The target is the topoisomerase C-terminal repeat-containing protein of Trichlorobacter lovleyi, possibly a single domain of it.

Target sequence: MSLKCPCCKEGQIEVREKNFFCENYVPEGGTEECNFILWRSDLEKFGRAKLTEEEAIKLIRGEQIELKGLKSKAGNKFDCRGELAEMVGLDEKKRWQVKFVFETERRVLGE

Starting minibinder: SEEEEETEEEEAERIILAATQAIIRAIEEGNAEEAKRAAVETLRKNKGLSKEVKREIIQNVLYYIMYYEGDPGEFKEELEEILEEDEEEEEEED

Co-folded model of the target and the binder:
């Protein structure tokens, strides 16, 4: 299983029970350190089952996965596709997570 | 800024955070139109940002709209228009 880190492009991805992380991952390292970790529970706030290993592998390779049955805080359900991205969170830190991709948005958001 | 040393990346992150917080506040107040207006205003006020930064702002904002409401509404279409508008202006200006 040869899966290269999308952050540093050189490290191997370690598969664990709760997450996937780069062997070069440094918790709370500076901007020059690899920060790649992907939690299987990334989408649980949307009421979605944990990411499977197959889904995580696709995401890490830069492929999209299908996301069905997501649920917002307001209770609305939606479907979309997901892909991996590094995003800025409310704590002002960049984190790797699944970003949403909608069919009509590929030109604006994904390309 | 009183420090006068803010990098382009630091400015972009600050803008992304401010836009995200404004969107969340508007949504929590039950006003999706104000959330959309805040995002559009942020992008229009910061035309000097690169396309990559603008897309990051859009992605972050859209993520939180989906988290709270679960329906992007007309929001994504208006953002696409803004990005297309900026591309046309850049070509004409230089």
């Amino acid at each position: 299983m040869s899966l290269k880190c999308p952050c540093c492009k050189e490290g191997q991805i370690e598969v664990r029970e709760k997450n996937f992380f780069c062997e070069n991952y440094v918790p709370e390292g500076g901007t020059e350190e690899c920060n790649f970790i992907l939690w299987r529970s990334d989408l649980e706030k949307f009421g979605r089952a944990k990411l499977t290993e197959e889904e995580a592998i696709k995401l890490i390779r830069g492929e999209q996965i299908e996301l069905k049955g997501l649920k917002s805080k307001a209770g609305n359900k939606f479907d979309c596709r997901g892909e991996l991205a590094e995003m800025v969170g409310l704590d002002e830190k960049k984190r790797w997570q699944v970003k949403f991709v909608f069919e009509t948005e590929r030109r604006v958001l994904g390309e | 800024s009183e420090e006068e040393e803010e990098t382009e990346e630091e400015e972009a992150e600050r803008i992304i955070l401010a836009a995200t917080q404004a969107i969340i506040r508007a949504i929590e107040e039950g006003n999706a139109e104000e959330a959309k207006r805040a995002a559009v205003e942020t992008l229009r006020k910061n035309k000097g940002l690169s396309k990559e930064v603008k897309r990051e702002i859009i992605q972050n904002v859209l993520y939180y709209i989906m988290y709270y409401e679960g329906d992007p509404g007309e929001f994504k279409e208006e953002l696409e228009e803004i990005l297309e508008e900026d591309e046309e202006e850049e070509e004409e200006e230089d």

Every structure and binding outcome here was predicted, not measured.

## Variant 1

The substitution p.Leu17Ile changed a residue in the binder's first helix that lay against target Glu92. Predicted binding was essentially unchanged, and the starting design was kept. Ile17 retained the contact and reached target Val88, suggesting that either aliphatic shape fit.

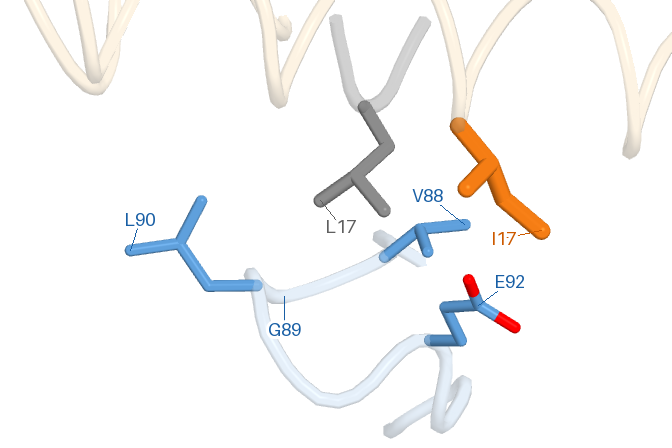
The p.Leu17Ile site with target Val88, Gly89, Leu90 and Glu92 (old side chain gray, new orange, target blue). These views use one predicted model apiece and draw its polar contacts as dashes; only those that persist from model to model count as bonds in the text.

## Variant 2

This variant combined p.Ile24Phe, p.Met66Gln, p.Glu69Asp and p.Glu80Leu. Ile24 had touched target Leu90, and Met66 target Phe78, Phe100 and Phe102. Glu69's backbone had hydrogen-bonded to target Ser72 and Asn76, while Glu80 was peripheral.

The variant was predicted to bind far worse, with no reliable docked structure. Polar glutamine may have suited the phenylalanine cluster poorly, though it was not tested alone.

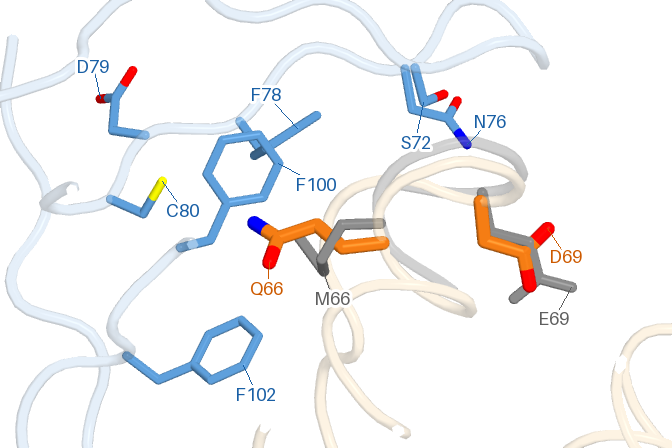
The p.Met66Gln and p.Glu69Asp sites with target Ser72, Asn76, Phe78, Phe100 and Phe102.

## Variant 3

Next came p.Asn60Pro, p.Leu62Met, p.Tyr67Lys and p.Glu84Asp. Of the replaced residues, only Tyr67 had substantial contacts, lying against target Lys45, Phe46 and Lys73 and sharing a backbone hydrogen bond with Lys73.

The set was expected to hurt badly, and the binder's placement became uncertain. Proline could have disrupted the third helix, or Lys67 could have been repelled by the target's lysines.

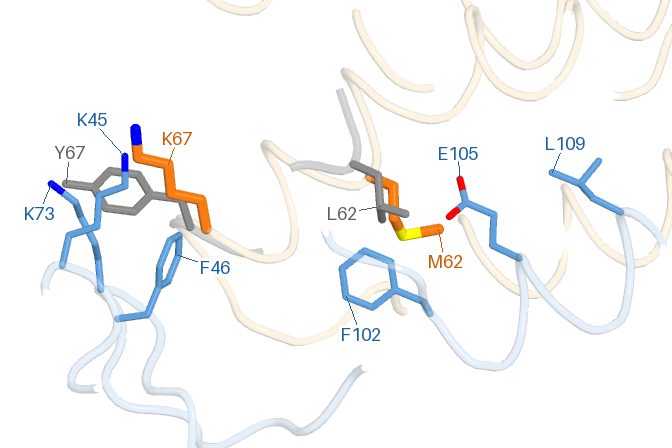
The p.Tyr67Lys and p.Leu62Met sites with target Lys45, Phe46, Lys73 and Phe102.

## Variant 4

Here p.Met66Ala, at the target's phenylalanine cluster, joined p.Lys51Arg, p.Arg55Leu and p.Glu80Leu, whose original residues made little or no contact.

Together they were predicted to improve binding, and all were carried forward. Ala66 still touched all three phenylalanines, and binder Pro72 gained target Phe102, although Glu69 lost its bond to target Ser72. The other new residues made no lasting contact. A small nonpolar side chain may have let the helix sit closer, but its share of the gain was not isolated.

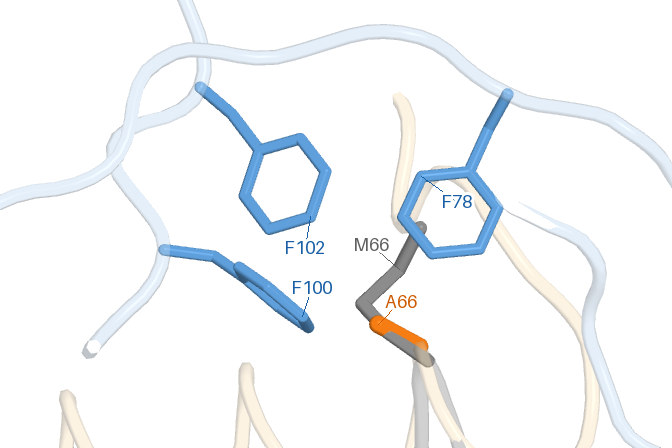
The p.Met66Ala site with target Phe78, Phe100 and Phe102.

## Variant 5

On its own, p.Tyr67Asp replaced the ring resting on target Lys45, Phe46 and Lys73. This was predicted to impair binding severely, leaving no dependable model of the complex. Aspartate might have complemented the lysines, so the result suggested that covering Phe46 and the lysines' hydrocarbon stems mattered more than charge.

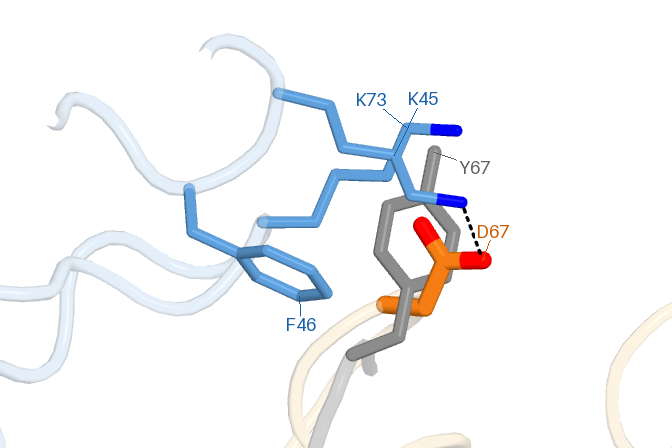
The p.Tyr67Asp site with target Lys45, Phe46 and Lys73.

## Variant 6

The substitutions were p.Glu13Gln, p.Gln21Val, p.Gln59His and p.Glu77Leu. Glu13 had formed a salt bridge with target Lys94, Gln21 had grazed target Leu90, and Gln59 and Glu77 had hydrogen-bonded to target Lys99 and Thr104, respectively.

Predicted binding stayed level, and none was adopted. The bridge and both hydrogen bonds disappeared, but Gln13 and His59 still touched their lysines. Binder Glu56 formed a bridge to target Lys94, perhaps compensating.

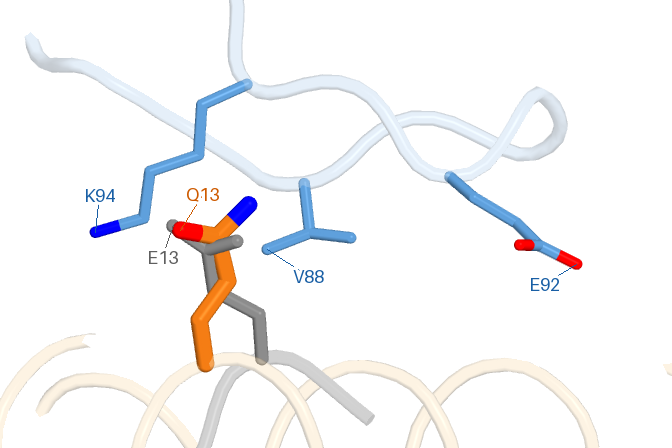
The p.Glu13Gln site with target Val88, Glu92 and Lys94.

## Variant 7

In the fourth helix, p.Lys76Leu replaced a residue that touched target Phe102 and hydrogen-bonded to its backbone. It was expected neither to help nor to hurt, and was not kept. Leu76 lay against target Thr104 and Glu105 instead, so the hydrogen bond appeared replaceable.

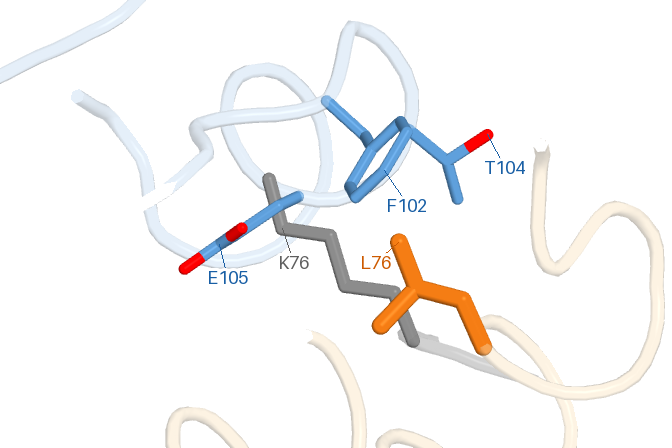
The p.Lys76Leu site with target Phe102, Thr104 and Glu105.

## Variant 8

This variant carried p.Leu17Gln, p.Gln59Phe, p.Tyr63Leu and p.Glu69Phe. Leu17 had contacted target Leu90 and Glu92, Gln59 target Lys99, and Glu69's backbone target Asn76. Tyr63 had nestled against target Phe46, Met87 and Phe100.

It was predicted to bind much worse than the best design so far and could not be placed reliably. Leucine may have underfilled Tyr63's site, though the other substitutions could have contributed.

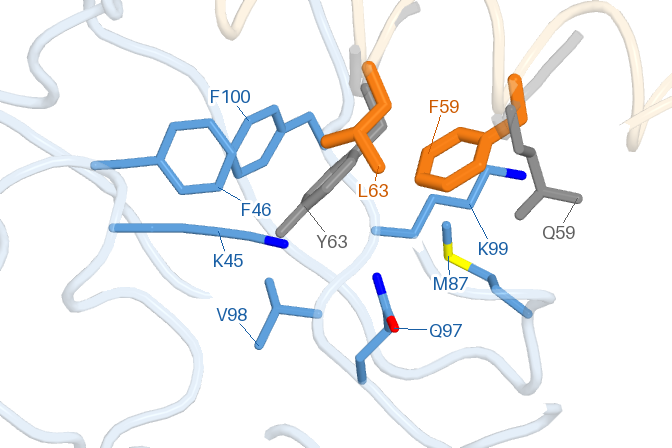
The p.Tyr63Leu and p.Gln59Phe sites with target Phe46, Met87, Lys99 and Phe100.

## Variant 9

The substitutions p.Tyr63Phe, p.Ala66Asn, p.Glu69Tyr and p.Lys76Arg altered both residues touching target Phe100, along with those bonded to target Asn76 and Phe102.

Binding was predicted to suffer greatly, and no convincing complex emerged. As in variant 2, an amide at binder position 66 faced aromatic rings, a plausible but unproven cause.

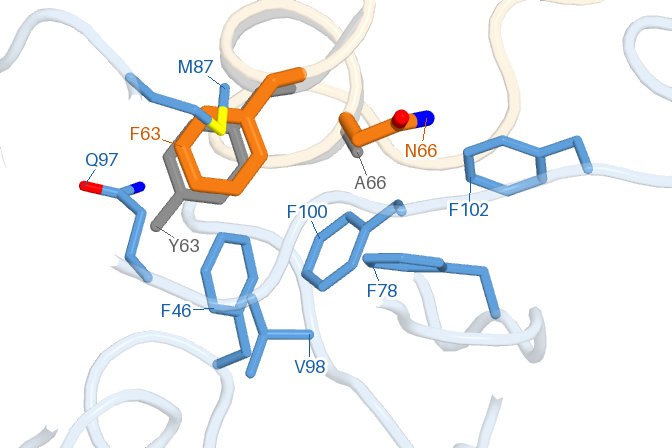
The p.Tyr63Phe and p.Ala66Asn sites with target Phe46, Phe78, Met87, Phe100 and Phe102.

## Variant 10

This round brought p.Thr20Leu, p.Val53Ser, p.Glu69Phe and p.Pro72Ala. Thr20 had touched target Leu90, Pro72 target Phe102, and Glu69's backbone target Asn76. Val53 had no persistent partner.

The combination was predicted to bind better and became the best design so far. The new residues kept those contacts. Elsewhere, binder Glu56 bridged to target Lys94, Gln59 bonded to the backbone of target Glu86, and Asn60 met target Met87. The binder may have settled more snugly, though no single substitution could be credited.

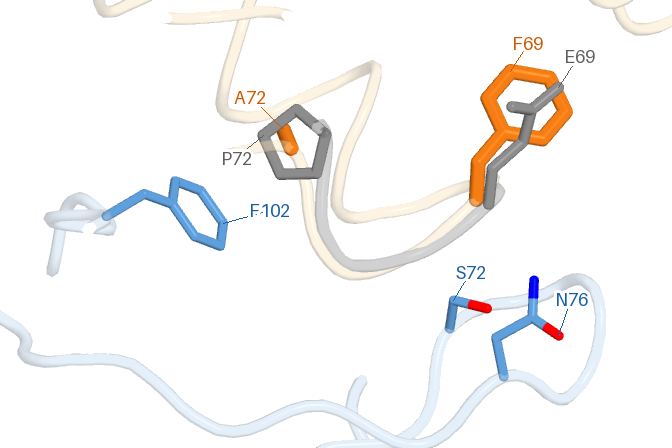
The p.Glu69Phe and p.Pro72Ala sites with target Ser72, Asn76 and Phe102.

## Variant 11

Here p.Glu13Gln, p.Leu17Arg, p.Tyr67Gly and p.Leu80Gln were combined. Glu13 had paired with target Lys94, Leu17 had touched target Leu90 and Glu92, Tyr67 had covered target Lys45, Phe46 and Lys73, and Leu80 had met target Arg106.

A large loss of binding was predicted. Arg17 gained a salt bridge to target Glu92, while Gln13 and Gln80 made only glancing contact. Gly67 kept the backbone bond but none of the ring's packing, a likely cause given variant 5.

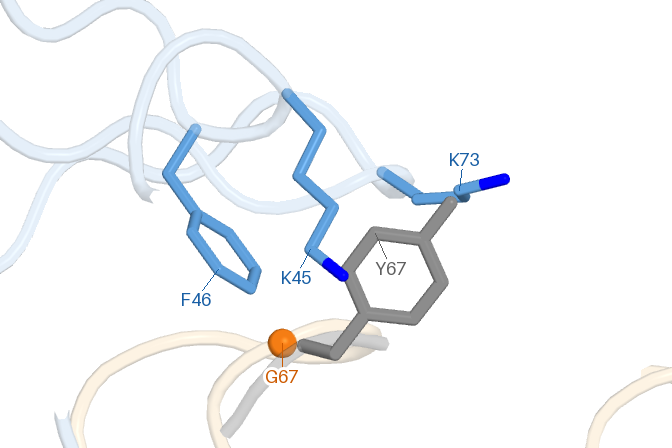
The p.Tyr67Gly site with target Lys45, Phe46 and Lys73.

## Variant 12

The lone substitution p.Glu77Arg reversed the charge of a residue that touched target Thr104 and bonded to the backbone of target Glu105. It made no appreciable difference to predicted binding and was set aside. Arg77 kept only the Thr104 contact, suggesting that the bond contributed little.

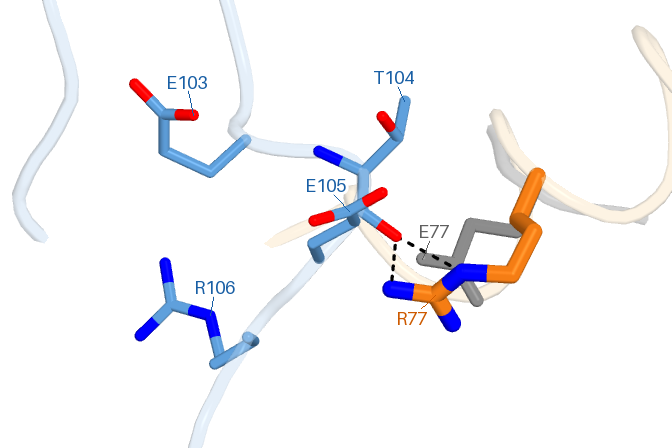
The p.Glu77Arg site with target Glu103, Thr104, Glu105 and Arg106.

## Variant 13

The next set was p.Glu9His, p.Tyr68Lys, p.Ala72Ile and p.Leu80Gly. Glu9 had paired with target Lys94, and Tyr68 had lain on target Lys73, making backbone bonds to target Ser72 and Ala74. Ala72 had touched target Phe102, and Leu80 target Arg106.

These changes were expected to hurt considerably, and the docking became unreliable. Repulsion between Lys68 and target Lys73, crowding by Ile72 or helix weakening by Gly80 could each have been responsible.

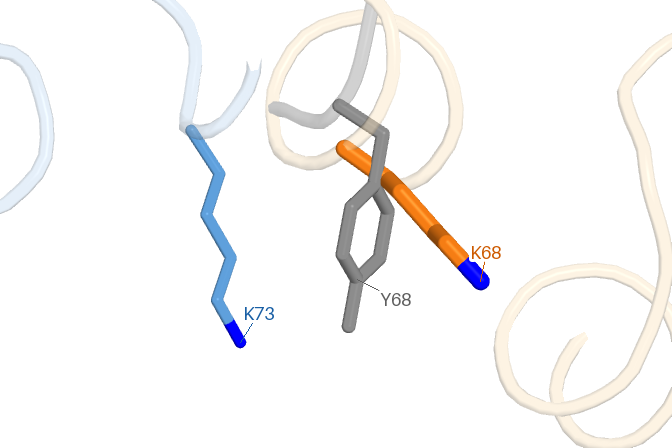
The p.Tyr68Lys site with target Lys73.

## Variant 14

This variant joined p.Glu9Val, p.Arg51Gln, p.Gln59Ile and p.Tyr63Phe. Glu9 had bridged to target Lys94, Gln59 had hydrogen-bonded to target Glu86 and Lys99, and Tyr63 to target Lys45. Arg51 lacked a regular partner.

The result was predicted to bind far worse. Ile59 and Phe63 still packed against the target, but all those polar links vanished, and the first helix lost further contacts. Their combined loss may have outweighed the remaining nonpolar fit.

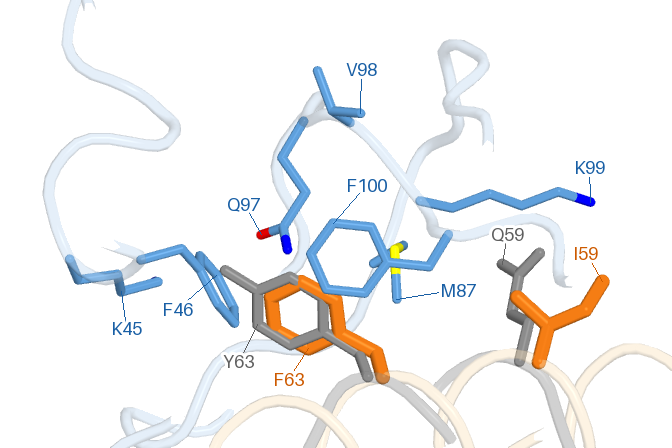
The p.Tyr63Phe and p.Gln59Ile sites with target Lys45, Phe46, Met87, Lys99 and Phe100.

## Variant 15

With p.Tyr64Val, a ring that only brushed target Val88 and Leu90 gave way to a smaller side chain. This was expected to help, and it was retained. Val64 made no consistent contact, while binder Leu20 lost target Leu90 and Gln59 lost target Glu86. The contacts did not explain the gain.

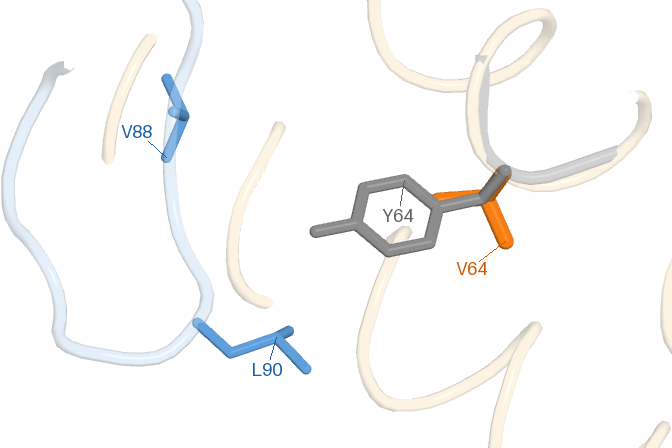
The p.Tyr64Val site with target Val88 and Leu90.

## Variant 16

The substitutions were p.Glu9Ala, p.Ala72Met, p.Leu80Phe and p.Glu84Leu. Glu9 and Glu84 had formed salt bridges with target Lys94 and Arg106, respectively. Ala72 had touched target Phe102, and Leu80 target Arg106.

They were predicted to impair binding sharply. Phe80 and Leu84 reached target Val108, but both bridges disappeared, and neither Met72 nor Ala66 held target Phe102. The new nonpolar contacts apparently could not offset those losses.

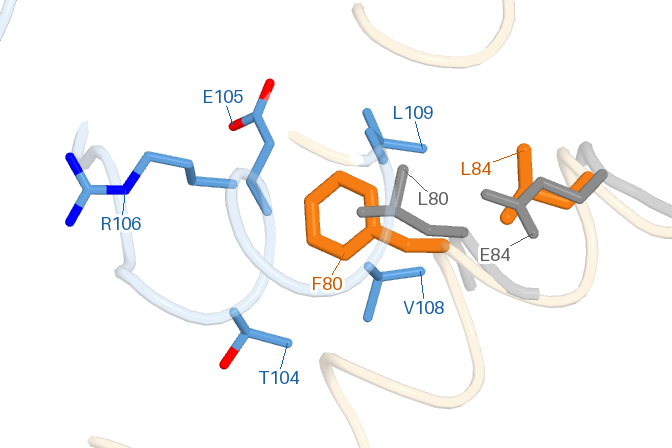
The p.Leu80Phe and p.Glu84Leu sites with target Thr104, Glu105, Arg106 and Val108.

## The resulting design

Variant 15 was the best overall, carrying its own substitution and those of variants 4 and 10. It was predicted to bind far better than the start, with a confidently modelled interface.

Final minibinder: SEEEEETEEEEAERIILAALQAIIRAIEEGNAEEAKRAAVETLRKNKGLSRESKLEIIQNVLYVIAYYFGDAGEFKEELLEILEEDEEEEEEED

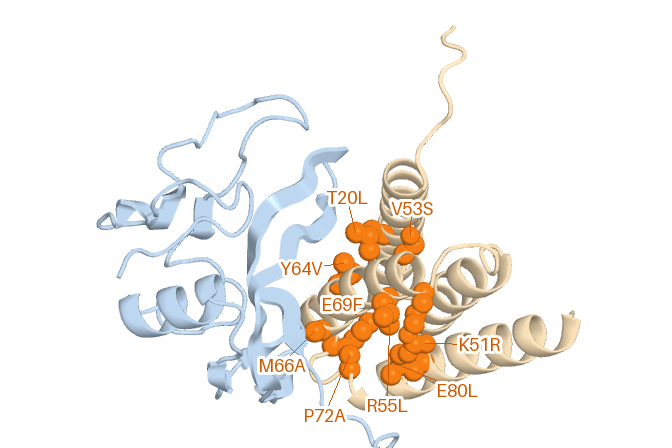
The final complex, with the target pale blue, the binder pale orange and side chains that differ from the start as orange spheres.

## What the predictions favored

The predictions favored a third helix presenting Tyr63 to target Phe46, Met87 and Phe100, and Tyr67 to target Lys45, Phe46 and Lys73. Evidence was strongest for Tyr67, where even a lone substitution was damaging. Binder Tyr68 and Phe69 added backbone bonds to target Ala74 and Asn76. Small nonpolar residues at binder positions 66 and 72 suited the phenylalanine cluster, and valine outperformed tyrosine at 64.

Around this core, the preferred design placed Glu9, Glu13 and Glu56 by target Lys94, Glu81 and Glu84 by target Arg106, and Gln59 by target Lys99. Aliphatic residues at binder positions 16, 17 and 24 covered target Val88 and Leu90. Binder positions 76 and 77 tolerated the changes tried.

The predictions argued chiefly against removing the ring at binder position 67. On weaker evidence from combined substitutions, they also disfavored amides at 66, bulk at 72, and replacing Glu9 or Tyr63.